User: A phenylalanine near the N-terminus of my target, a DUF520 family protein from the Terrabacteria group, sits among hydrophobic side chains of a 78-residue minibinder. How do the two proteins meet?

Target: MADSGFDVVSKINQTELDNAINQCSRELETRFDFKNTGINISKSEEKITITSETEERAKAVLEVFKEKLVRRSVSLKSIEVGKP

Starting binder: GVVLELEYFPYYSADFGDVKAMERLLKRVGKRSKEARELLEEIIKLVKSGEMSIEKVEKLAKKFNASNEDFEFRIRNN

Structure prediction before any mutation:
């Protein structure tokens, strides 16, 4: 009884999540408005980290990343966005 | 520099014997799904009243799992 429990399991496709991160990262490396601006997106374990020089640019990267997720049919509901 | 962190969670877990853990999970998952919030609220109510049974939770979970597109509820018996 005390050992019984439950899991709420995300239906997110991990391969497509990783693909979306990679696609986003490649766009940051090639678009002139992001290139050479100190912008980065990476994933480690359960965290996805966007770094930039300004909050406005970080939000722009987040929007690019969301676009890649939507295109790959990856739900955003399992992802929690923190504050900068 | 600015750091924006996003957290990805492939699953969330709690034991039925740990009401505080279930309430923390309710807060996190409930922001993401009204249906999951309602399910967890009912389960917590049953546990607090002493009326919880795995059969009752299985019925609630089956209804939830039939229609929810974002999450699956899985009972862990041990």
């Amino acid at each position: 009884m005390a050992d019984s429990g439950f899991d709420v399991v995300s239906k997110i496709n991990q391969t497509e999540l990783d693909n979306a991160i990679n696609q986003c990262s490649r766009e940051l490396e090639t678009r002139f408005d992001f290139k050479n601006t100190g912008i980065n997106i990476s994933k480690s374990e359960e965290k996805i980290t966007i770094t930039s020089e300004t909050e406005e640019r970080a939000k722009a990267v987040l929007e690019v990343f969301k676009e890649k997720l939507v295109r790959r049919s990856v739900s955003l509901k399992s992802i929690e966005v923190g504050k900068p | 520099g600015v750091v924006l962190e996003l957290e990805y969670f492939p699953y969330y877990s709690a034991d039925f014997g740990d009401v505080k853990a279930m309430e923390r999970l309710l807060k996190r998952v409930g922001k993401r799904s009204k249906e999951a919030r309602e399910l967890l609220e009912e389960i917590i109510k049953l546990v607090k009243s002493g009326e919880m049974s795995i059969e009752k939770v299985e019925k609630l979970a089956k209804k939830f799992n039939a229609s929810n597109e974002d999450f699956e509820f899985r009972i862990r018996n041990n």

Reply: The structures and binding outcomes here are all computed, and none is measured. That residue is target Phe6, surrounded by binder Ala14, Phe16, Met22, Leu25, Leu40 and Phe73. The binder's second and third strands pair with either side of the target strand carrying it. The binder's first strand runs between target strands around Ile50 and Gly82, setting binder Leu4 and Leu6 against hydrophobic residues such as target Leu62. Each trial makes swaps in the reference, meaning the best binder so far.

User: Evaluate how proline 10 to arginine affects the binder.

Reply: It is predicted to outperform the starting design and becomes the reference. This loop position keeps its backbone hydrogen bond with target Ser10, and neighbouring binder Phe9 now touches and hydrogen bonds to that serine too. Removing proline's ring may let the loop settle more comfortably, since the arginine side chain shows no contact of its own.

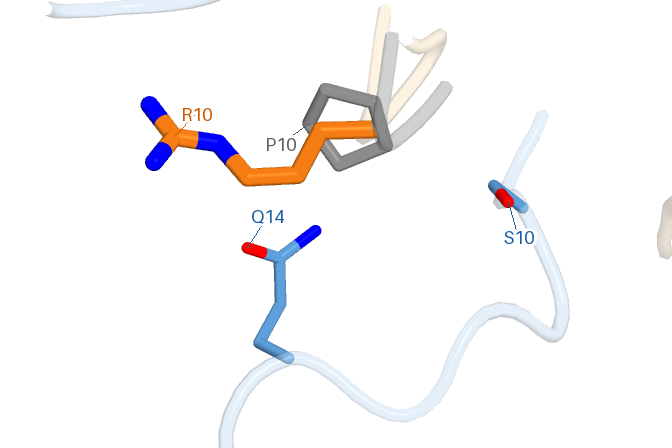
Proline 10 to arginine, with the old side chain gray, the new one orange, and target Ser10 and Gln14 blue. Throughout, dashed lines are the polar contacts of just the one model drawn; the description keeps to bonds found in a majority of the models.

User: If glutamate 7 to alanine and arginine 10 to phenylalanine were the only differences, would binding remain the same?

Reply: No, predicted binding drops sharply, so both are discarded. In the reference, binder Glu7 rests against target Lys47 and pairs with the backbone of target Glu80, while binder Arg10 pairs with target Ser10. The variant cannot be placed reliably, and neither swap can be singled out.

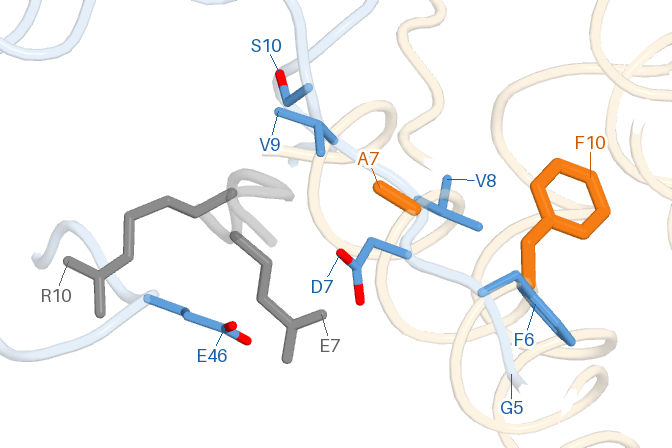
Glutamate 7 to alanine and arginine 10 to phenylalanine, laid onto the earlier pose beside target Gly5 through Ser10 and Glu46.

User: In what direction, if any, does phenylalanine 16 to isoleucine move binding?

Reply: Predicted binding stays put, and Phe16 remains. Isoleucine preserves this loop's backbone bond with target Ser4 and still covers target Ser4, Gly5 and Phe6. A branched hydrophobic side chain seems able to replace the ring in this background.

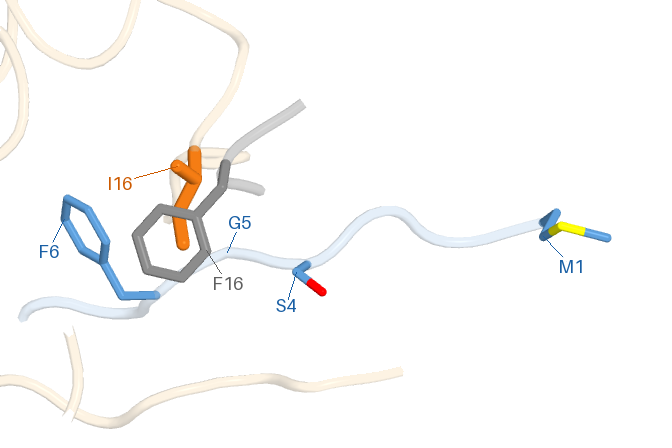
Phenylalanine 16 to isoleucine, with target Met1, Ser4, Gly5 and Phe6.

User: Can the glutamate 69 to lysine variant out-bind the reference?

Reply: No, it ties in the prediction and is not kept. Either loop residue only grazes target Lys11, which may be why reversing the charge matters so little.

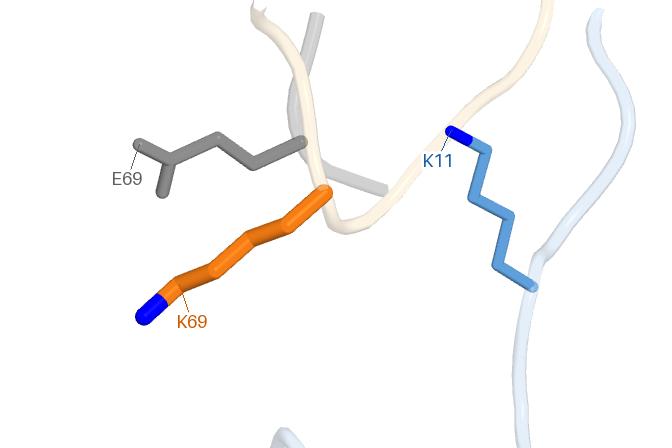
Glutamate 69 to lysine, near target Lys11.

User: Explain what alanine 61 to valine with phenylalanine 71 to tyrosine does.

Reply: The pair enhances predicted binding, and both carry forward. Position 71, on the third strand, still lies against target Val8 and Ser10, and tyrosine adds a hydrogen bond to the backbone of target Lys77. Position 61, on the third helix, has no lasting target contact either way. The new hydroxyl is a plausible contributor, but the swaps' effects cannot be separated.

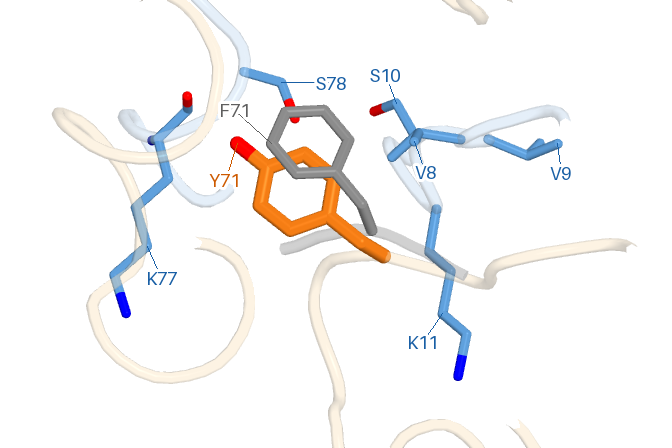
Phenylalanine 71 to tyrosine, with target Val8, Ser10, Lys77 and their neighbours.

User: Tell me whether phenylalanine 16 to isoleucine leaves this new reference binding better or worse.

Reply: Worse, by prediction, so Phe16 stays. Isoleucine keeps the contacts with target Ser4, Gly5 and Phe6, so the local picture does not explain it. Elsewhere, binder Ala14 leaves target Phe6, binder Arg28 loses its salt bridge with target Glu80, and binder Tyr71 loses its bond to target Lys77. Those losses may add up.

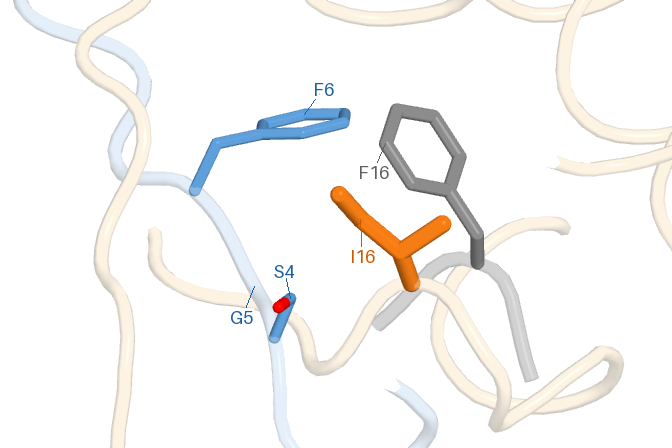
Phenylalanine 16 to isoleucine, beside target Ser4, Gly5 and Phe6.

User: How does arginine 28 to lysine compare with the reference?

Reply: It is expected to match it, and Arg28 is retained. Arginine reaches from the first helix to target Glu80, whereas the shorter lysine finds no stable partner. Binder Tyr71 also loses its bond to target Lys77, suggesting that neither interaction is essential.

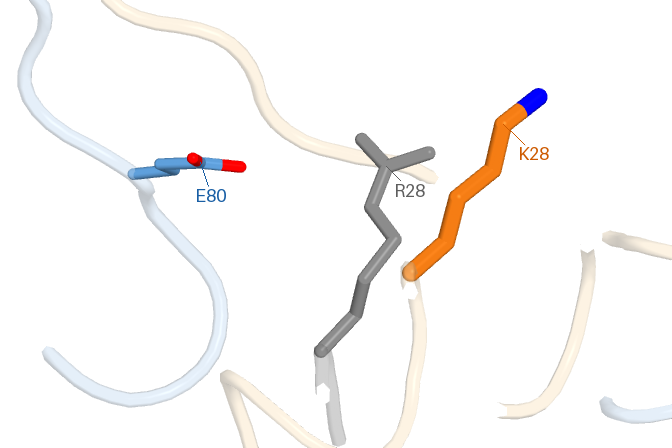
Arginine 28 to lysine, with target Glu80.

User: With glutamate 69 to isoleucine alone, would binding remain the same?

Reply: Yes, computed binding is unchanged, as is the reference. Isoleucine, like glutamate, merely brushes target Lys11. Acidic, basic and hydrophobic side chains all fare alike here, as one might expect at an interface's rim.

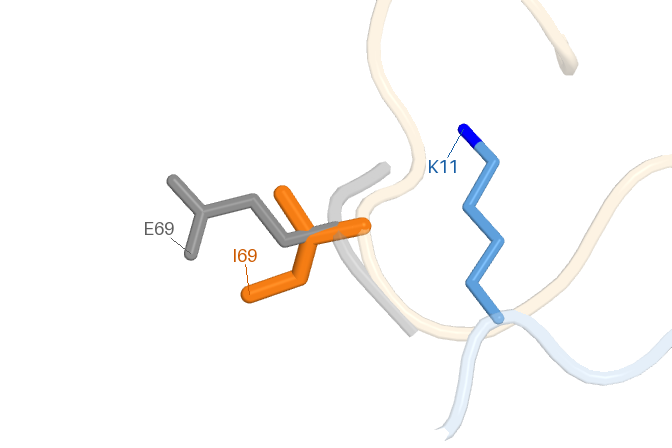
Glutamate 69 to isoleucine, near target Lys11.

User: Which way, if any, does phenylalanine 9 to threonine move binding?

Reply: Neither way in the prediction, so Phe9 stays. Threonine gives up this loop residue's packing and backbone bond with target Ser10 and only skims target Glu46. New contacts from binder Tyr11 to target Asp7 and binder Tyr12 to target Val8 may compensate.

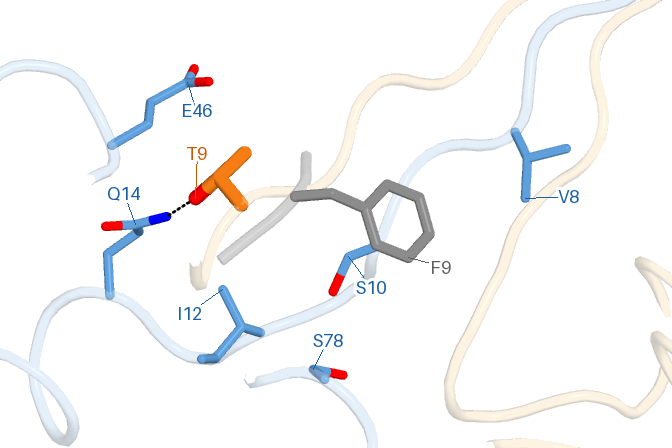
Phenylalanine 9 to threonine, with target residues including Val8, Ser10 and Glu46.

User: Can the leucine 25 to methionine variant out-bind the reference?

Reply: Yes, it is predicted to, and it becomes the reference. Both side chains reach from the first helix to target Phe6 and Val8, but the longer, flexible methionine may fit that hydrophobic patch more closely. Binder Leu6 also gains contact with target Ile48, and the backbone of binder Arg10 bonds to target Glu46, although salt bridges to target Lys47 and Glu80 are lost.

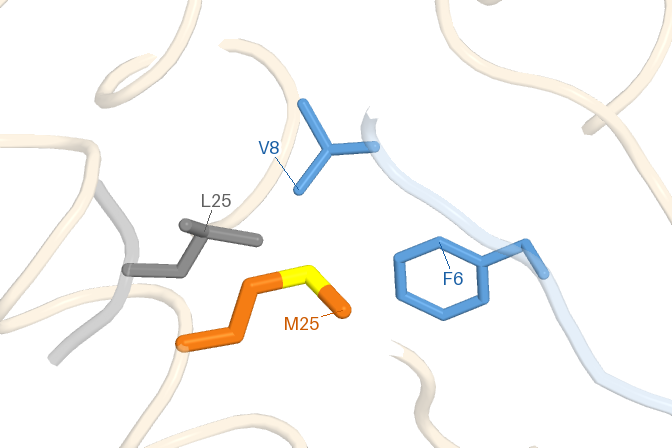
Leucine 25 to methionine, with target Phe6 and Val8.

User: What does valine 2 to lysine do to binding?

Reply: It impairs modelled binding and is dropped. Lysine maintains the first strand's pairing with target Ser52 and contact with target Thr54, but loses valine's contact with target Glu55 despite its complementary charge. A compact, beta-branched residue probably suits this strand end better.

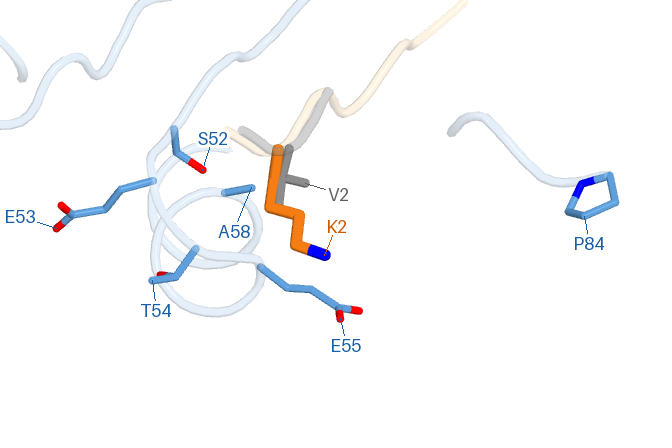
Valine 2 to lysine, with target Ser52 through Glu55, Ala58 and Pro84.

User: Is binding better or worse with glutamate 5 to serine plus phenylalanine 73 to lysine?

Reply: Far worse, as computed, and neither is kept. Binder Glu5 ordinarily pairs with the backbone of target Gly82, and binder Phe73 covers target Phe6 and Val8. The variant has no dependable bound arrangement. Putting a charge into that hydrophobic cluster is a likely cost, though this trial does not isolate it.

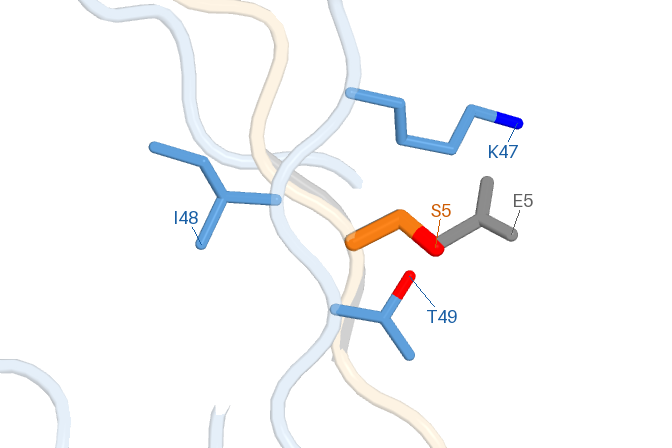
Glutamate 5 to serine, with target Lys47, Ile48 and Thr49.

User: Evaluate lysine 59 to glutamate against the reference.

Reply: It probably matches the reference in predicted binding, so Lys59 remains. Neither residue at this third-helix position engages the target consistently, which seems to leave the charge reversal little to act on.

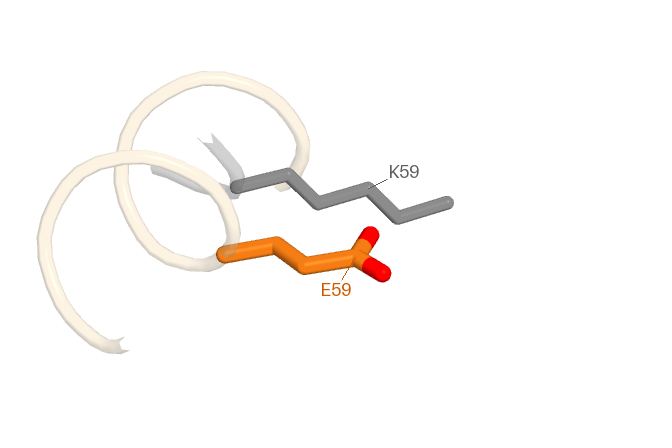
Lysine 59 to glutamate, with no target residue close enough to draw.

User: If methionine 25 to arginine were the only difference, would binding hold steady?

Reply: No, it is predicted to decrease, and Met25 stays. Arginine loses methionine's hold on target Phe6 and Val8, and binder Ile43 also comes away from target Phe6. With methionine ahead of both leucine and arginine, reach appears useful here only when the side chain is nonpolar.

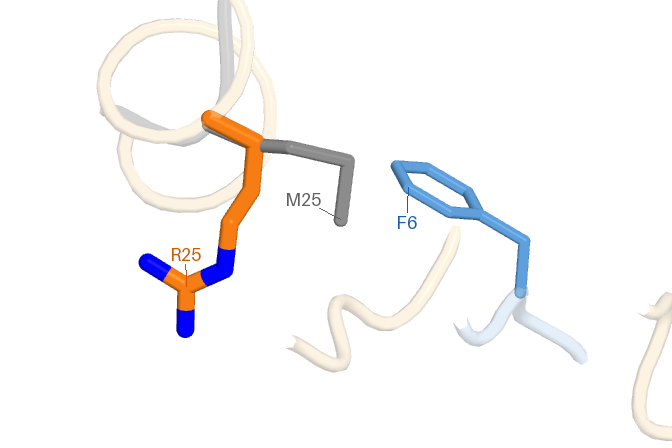
Methionine 25 to arginine near target Phe6, with the old binder laid onto the new pose.

User: With Met25 in place, in what direction does phenylalanine 16 to isoleucine move binding, if any?

Reply: In no direction, according to the prediction, so the reference stands. Isoleucine retains target Ser4 and Phe6 but loses target Gly5. Binder Ala14 leaves target Phe6 while binder Val61 reaches it. The swap's effect seems to depend on its surroundings, but in no background does it beat phenylalanine.

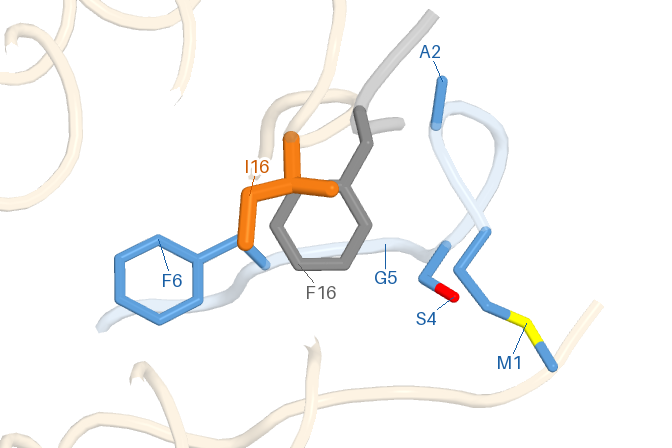
Phenylalanine 16 to isoleucine, with target Met1, Ala2, Ser4, Gly5 and Phe6.

User: Can the phenylalanine 73 to leucine variant out-bind the reference?

Reply: No, its predicted binding falls short, and Phe73 stays. Leucine still meets target Val8 from the third strand but no longer reaches target Phe6, which also loses binder Ala14. Hydrophobicity alone seems insufficient, with the larger aromatic ring needed to span the patch.

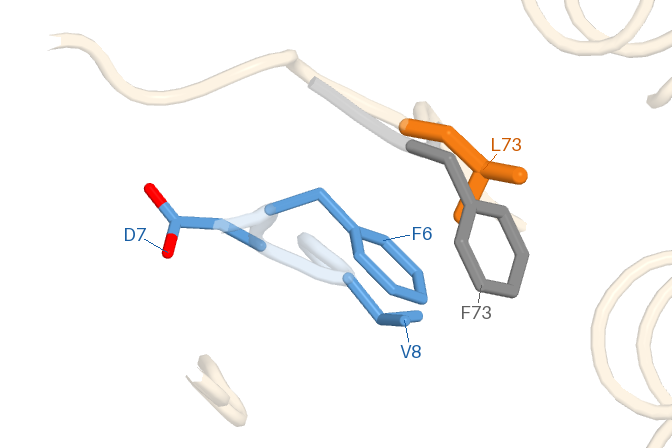
Phenylalanine 73 to leucine, with target Phe6, Asp7 and Val8.

User: Explain what aspartate 70 to isoleucine does.

Reply: It leaves predicted binding unchanged and is not adopted. The loop's backbone bond with target Lys11 survives, while a hydrogen bond to target Ser75 gives way to packing against target Lys77. The exchange may be roughly even.

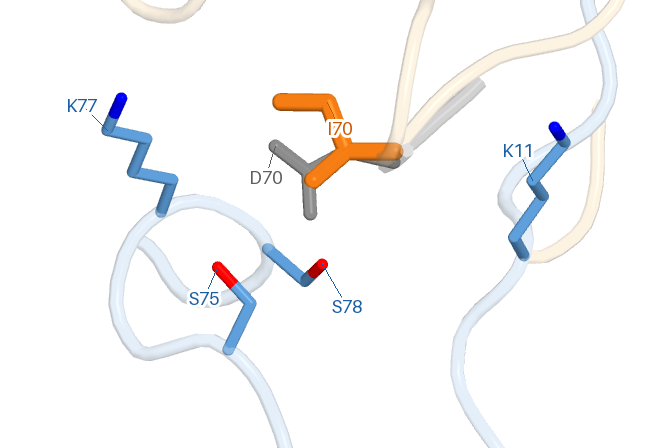
Aspartate 70 to isoleucine, with target Lys11, Ser75, Lys77 and Ser78.

User: Tell me whether phenylalanine 9 to lysine with aspartate 70 to glutamate leaves binding better or worse.

Reply: Much worse in the prediction, so both are discarded. Binder Lys9 loses phenylalanine's packing against target Val8 and Ser10, along with the backbone bond to that serine. Binder Glu70 still pairs with target Lys11 but misses target Ser75. Binder Tyr8 also releases target Gln14, and binder Leu6 leaves target Ile50. Each position tolerates a different swap alone, so the cost may come from either new residue or their combination.

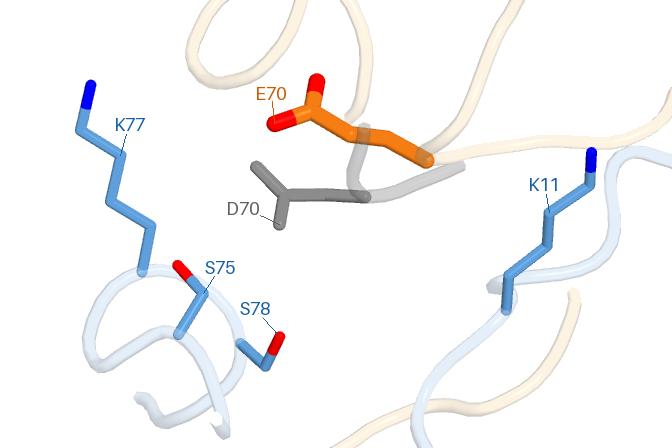
Aspartate 70 to glutamate, with target Lys11, Ser75, Lys77 and Ser78.

User: How does isoleucine 54 to valine compare with the reference?

Reply: It is expected to match it, so Ile54 remains. Both side chains on the third helix make only glancing contact with target Ser4, and trimming a carbon apparently costs little.

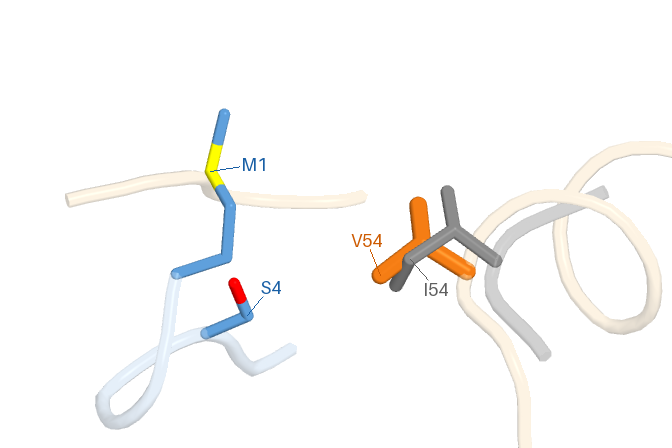
Isoleucine 54 to valine, with target Met1 and Ser4.

User: Which design is best overall, and what does this target want?

Reply: The best combines proline 10 to arginine, leucine 25 to methionine, alanine 61 to valine and phenylalanine 71 to tyrosine. It is predicted to bind far better than the start, with a confidently modelled interface.

Final binder: GVVLELEYFRYYSADFGDVKAMERMLKRVGKRSKEARELLEEIIKLVKSGEMSIEKVEKLVKKFNASNEDYEFRIRNN

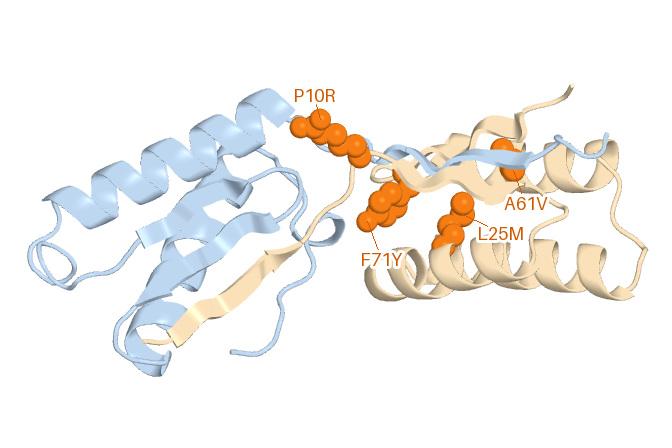
The whole final complex, with the target pale blue, the binder pale orange and side chains that differ from the start as orange spheres.

The predictions favor a binder that pairs its strands with the target's and encloses target Phe6 and Val8 in nonpolar side chains. On the binder, that means flexible methionine at 25, an aromatic ring at 73, and preferably phenylalanine at 16. They also favor valine over lysine at 2, arginine over proline at 10, and Tyr71 together with Val61. Binder Leu4, Leu6 and Tyr8 cover further hydrophobic surface around target Ile48, Ile50 and Leu62, though no swap tests them.

Binder positions 28, 54, 59 and 69 accept the swaps tried without benefit. The predictions argue against arginine at 25 or the smaller leucine at 73, and most strongly against the pairs Ala7 with Phe10, Ser5 with Lys73, and Lys9 with Glu70.